Target, a DUF2004 domain-containing protein: MAIEHDFFGLIDETASGGLVWGDTVELADQSVELELRAEKQSLVTEDALDAAAALIQRLDGFDARARDALIAELSLRQSAATSYIDEHVDRMGETLLDLLVYNSGDIAIDVLRSLQLLRIVIRPGTTDEEEVFATFDYAIDAEETDTVLTVSFDARGDVVAVETQS

Starting design, an 83-residue minibinder: SPASFTPARRERSRRFLRQLFPAIPPSYARILEQLKEIARRALEGEISGEQAVREIDEYEGYLSWSEGLVLRLLKQVLRRGDQ

The site on the target combines nonpolar helical residues (L74, I85, V89, L97, I107, A108), acidic side chains (D86, D90, E94, D98, D110) and loop residues from L100 to D106. The starting binder meets it with helices 1 and 4. All structures, and all effects on binding, are computed rather than measured. Each round is compared with the baseline, the best design up to that point.

Round 1 tests G49A+L69I+Q76L, and predicted affinity is about unchanged. In binder helix 4, I69 keeps the leucine's contacts with target I107 and A108 but loses I85, while L76 gives up the glutamine's hydrogen bonds to the target backbone at V89 and G93. Position 49, in helix 3, makes no lasting target contact. The lost interactions seem dispensable here, and the starting design remains the baseline.

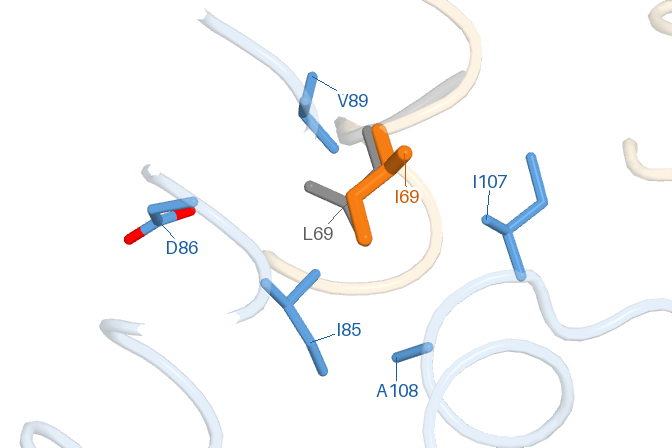
L69I near target I85, V89, I107 and A108, with the old side chain gray, the new one orange and target residues blue. These views use one predicted model apiece and draw its polar contacts as dashes; the text follows the consensus of the predictions, so the two can differ.

In round 2, R80T leaves the modelled interaction much as it was. The helix 4 arginine only grazes target E94, and threonine has no steady partner; elsewhere, binder R15 gains a salt bridge to target D98. The swap is not kept.

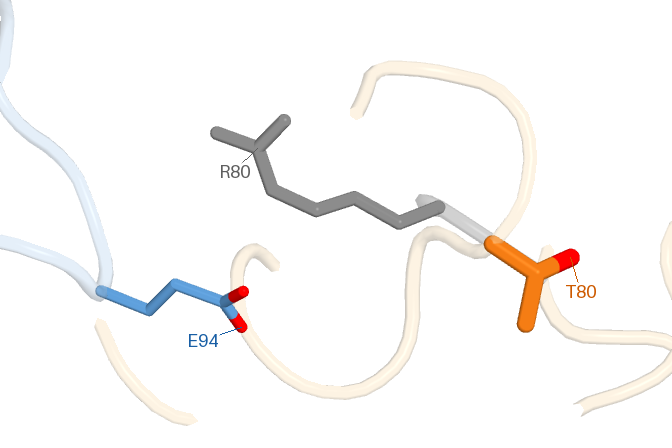
R80T beside target E94.

Round 3, R72F, is strongly disfavored by the calculation and is set aside. From helix 4, R72 forms salt bridges with target D86 and D90, hydrogen-bonds to the D86 backbone and lies against V89. The variant cannot be placed reliably on the target, plausibly because phenylalanine offers this acidic patch neither charge nor hydrogen bonds.

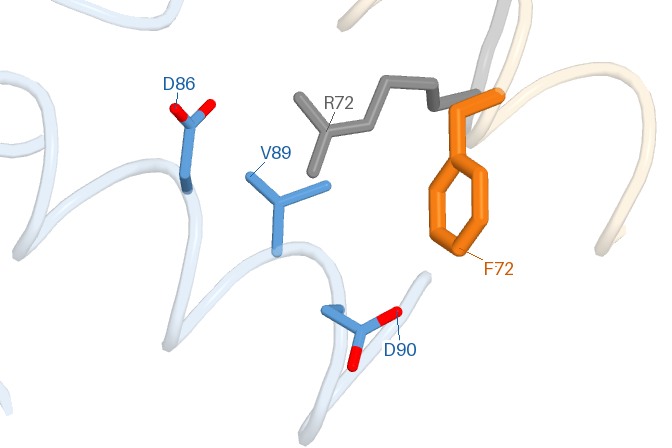
R72F with target D86, V89 and D90.

With Q19F+L69D+L73N in round 4, predicted affinity falls sharply. In the baseline, binder L69 and L73 cover target I85, V89, G93, L97, I107 and A108, while Q19 in helix 1 makes only glancing contact. The variant has no dependable bound arrangement and is dropped. Placing polar groups against a nonpolar surface is a likely cause, though no swap is tested alone.

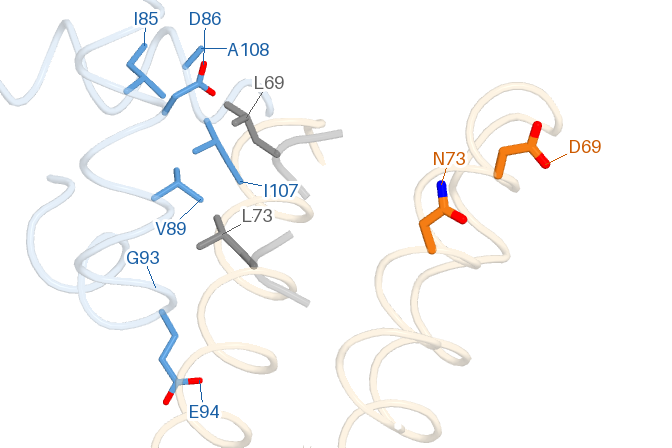
L73N and L69D laid onto the earlier design's pose, near target I85, V89, G93, I107 and A108.

Round 5 introduces A23Y, and predicted affinity rises sharply. The helix 1 alanine scarcely reaches target G105 and I107, whereas tyrosine rests against G105, D106 and I107 and hydrogen-bonds to D110. The ring appears to fill unused space while bringing its hydroxyl to a carboxylate. Although binder Q76 loses its hydrogen bond to the target G93 backbone, A23Y joins the baseline.

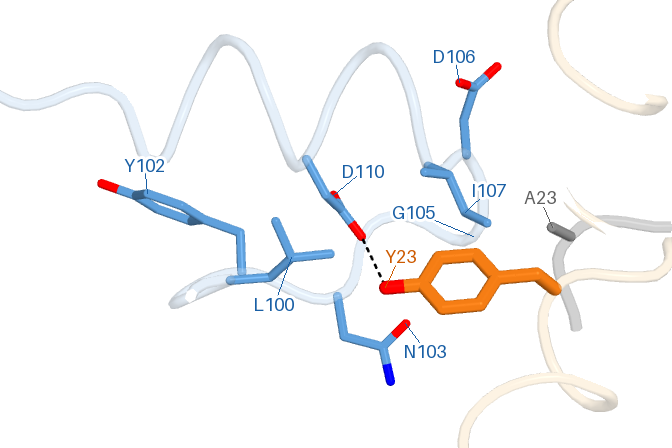
A23Y among target N103, G105, D106, I107 and D110.

In round 6, W65Y+L69F+R80T makes the modelled interaction much weaker. Binder W65, in helix 4, spans target L74, T82, I85, D86 and A108 and hydrogen-bonds to D86; tyrosine retains only T82. F69 touches more of the target than leucine does, but T80 forfeits the salt bridge that R80 makes with target E94 in this baseline. Losing the broad indole may matter most, although the effects cannot be separated. None of the swaps is retained.

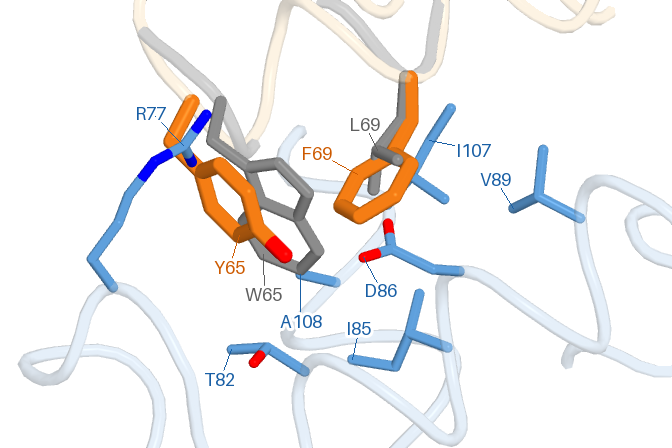
L69F and W65Y with target T82, I85, D86, V89, I107 and A108.

Round 7, T6S, has no appreciable effect on predicted affinity. Neither side chain at this binder loop position engages the target steadily, and the baseline stands.

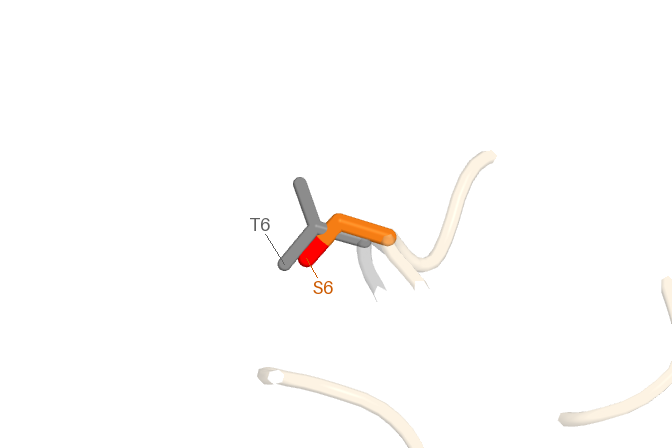
T6S, with no target residue near enough to draw.

Y23H follows in round 8, and predicted affinity falls. Histidine contacts target N103 and I107 but lacks the tyrosine's packing against G105 and D106 and its hydrogen bond to D110, probably because its reach is shorter. A new contact between binder Q19 and target L97 does not make up the difference, so Y23 stays.

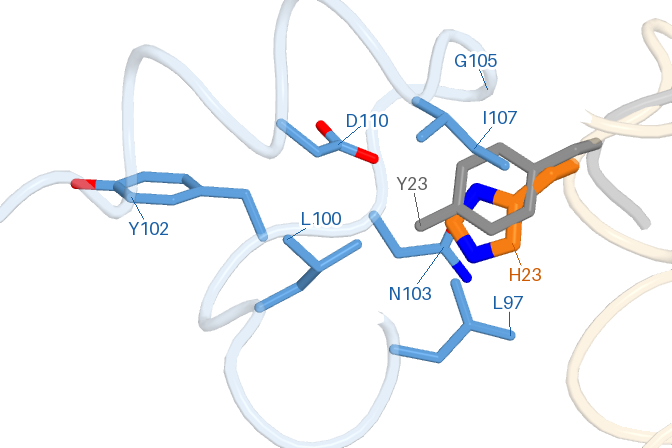
Y23H near target N103, G105, I107 and D110.

Round 9 brings Y28K, which the calculation favors. This binder loop position has no persistent target contact before or after the swap, so the contacts do not explain the gain. Added positive charge might suit the acidic site from a distance, but that is conjecture. K28 is carried forward with Y23.

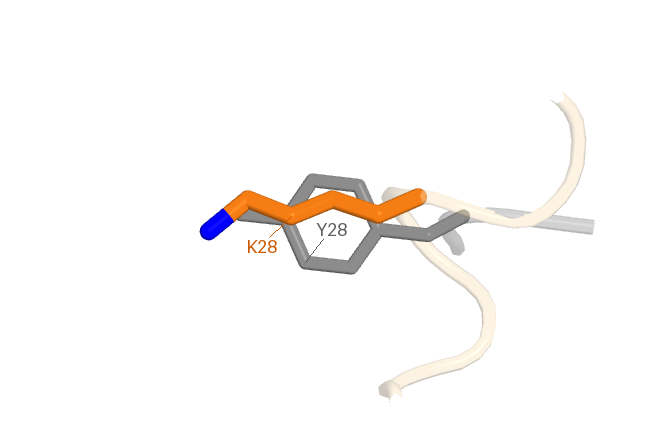
Y28K, with no target residue within drawing range.

With S66Y in round 10, the modelled interaction gets far weaker. The helix 4 serine hydrogen-bonds to target D106; tyrosine instead bonds to the target L74 backbone and leans on A108, while binder R72 loses its packing against target D86. The bulky ring may disturb how the helix sits. Serine is retained.

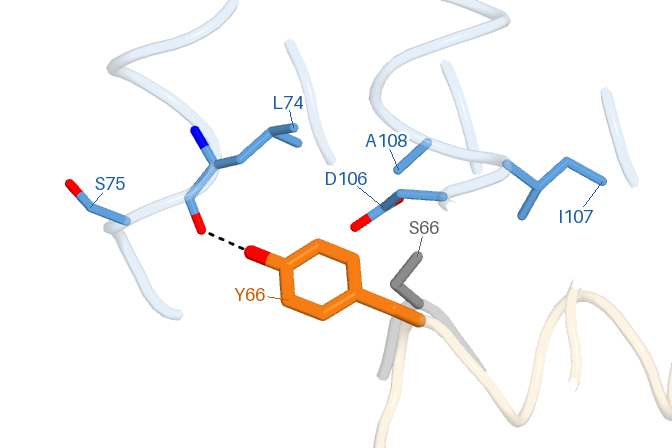
S66Y with target L74, S75, D106, I107 and A108.

Round 11 tests W65D, and predicted affinity drops steeply. Aspartate maintains none of the tryptophan's contacts. It removes a large nonpolar surface and puts negative charge near target D86, and both probably contribute. The baseline is unchanged.

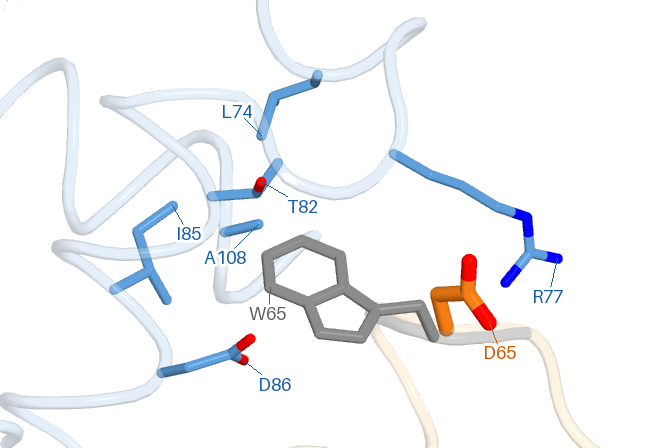
W65D amid target L74, T82, I85, D86 and A108.

In round 12, W65Q is heavily disfavored by the calculation. Glutamine merely brushes target R77 and T82, and binder Y23 loses its packing with target D110. Since neutral glutamine also fares badly, charge repulsion cannot be the whole explanation at this position. The size and flat face of the indole seem to be what counts, and W65 stays.

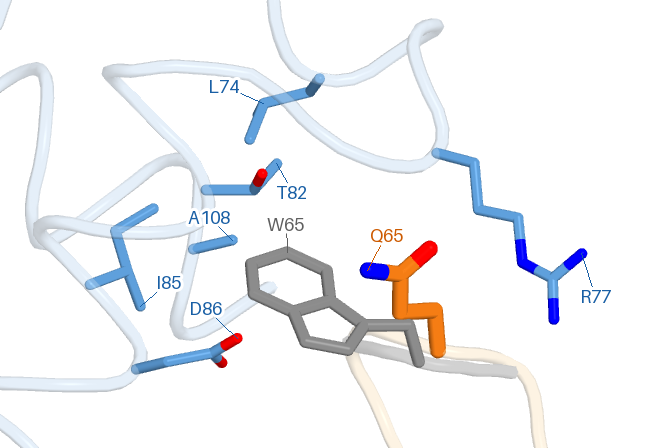
W65Q amid target L74, R77, T82, I85 and D86.

Round 13, S66M, lowers predicted affinity. Methionine trades the serine's hydrogen bond for packing against target D106 and I107, and binder R72 again loses packing with target D86. Binder R15, F16 and Q19 gain contacts around target L97 and D98, yet the swap is not kept. Taken with S66Y, this suggests that position 66 suits a small side chain able to bond to target D106.

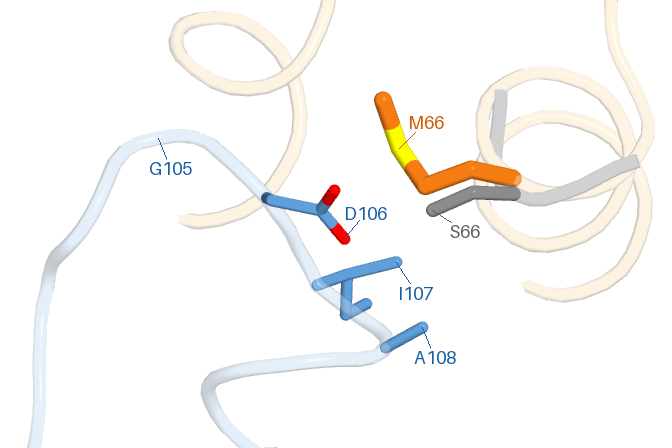
S66M beside target G105, D106, I107 and A108.

Round 14 combines F16Y+Q19R+L69I, and the modelled interaction gets stronger. In helix 1, Y16 preserves the phenylalanine's contacts with target E94 and L97 and adds packing and a hydrogen bond with D98. Where Q19 hardly meets the target, R19 lies against L97 and bonds to its backbone. I69 keeps target I107 but loses I85. Binder R12 gains a salt bridge to target E94, which binder V77 now also touches, while R72 loses packing with target D86 and Q76 loses its bond to the target V89 backbone. The helix 1 swaps are plausible sources of the gain, since L69I was part of a neutral combination in round 1, but none is isolated. All three enter the baseline.

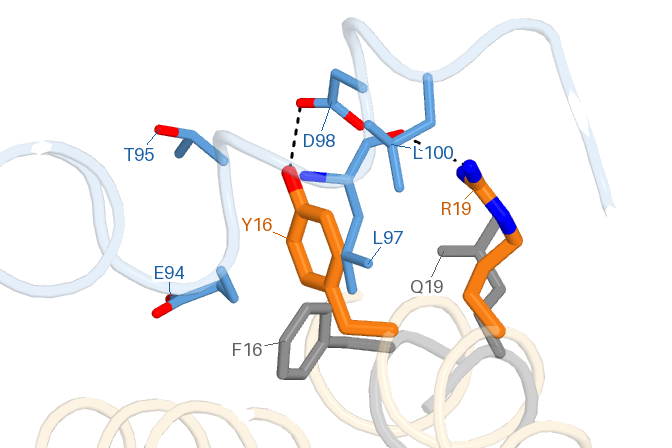
F16Y and Q19R with target E94, T95, L97, D98 and L100.

In round 15, L32V leaves predicted affinity about level. Neither residue at this helix 2 position holds a target contact. Binder Q76 regains its hydrogen bond to the target V89 backbone without evident benefit, and the swap is not adopted.

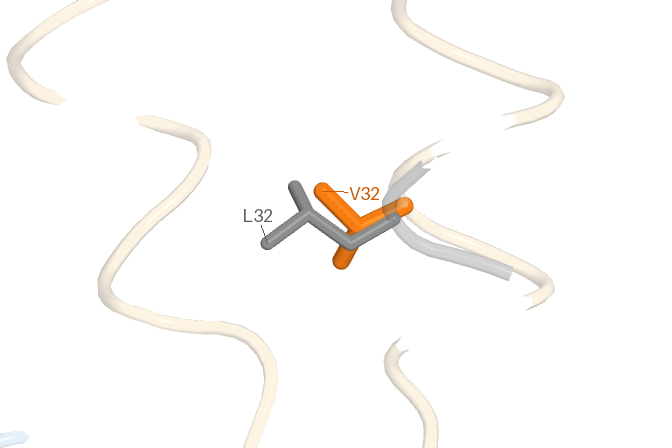
L32V, with no target residue close enough to show.

The best design is that of round 14, which carries F16Y+Q19R+A23Y+Y28K+L69I. Its predicted affinity is far above that of the start, and its interface is modelled with confidence.

Final sequence: SPASFTPARRERSRRYLRRLFPYIPPSKARILEQLKEIARRALEGEISGEQAVREIDEYEGYLSWSEGIVLRLLKQVLRRGDQ

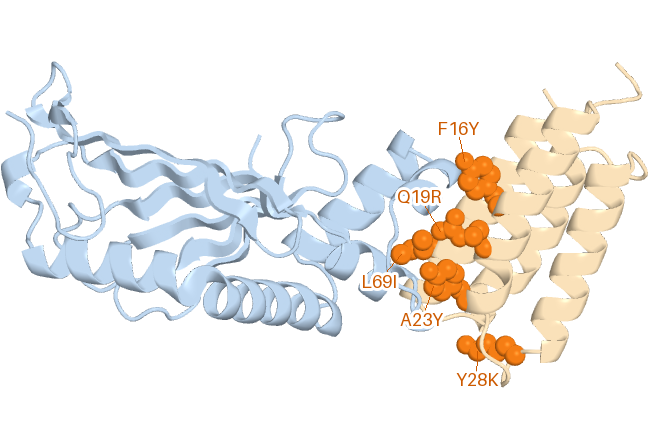
The whole final complex, with the target pale blue, the binder pale orange and side chains that differ from the start as orange spheres.

Against this target, the predictions favor a binder that covers the nonpolar surface and meets the acidic residues with positive charges and hydrogen-bond donors. On binder helix 4, that means tryptophan at 65 across target L74, T82, I85 and A108, a small serine at 66 bonding to target D106, and arginine at 72 pairing with target D86 and D90. Aliphatic residues at binder 69 and 73 cover target I107, V89 and L97, while binder V77 and R80 meet target E94.

On helix 1, the clearest preference is tyrosine at 23, long enough to reach target D110. Binder Y16 and R19, favored as part of a combination, engage target L97 and D98, supported by L20 against target L97 and R12 opposite target E94. Lysine at binder 28 is favored without direct contact. The calculations argue against smaller side chains at 23 or 65, bulk at 66, loss of the arginine at 72 and, on the evidence of a combined swap, polar or acidic residues at 69 and 73.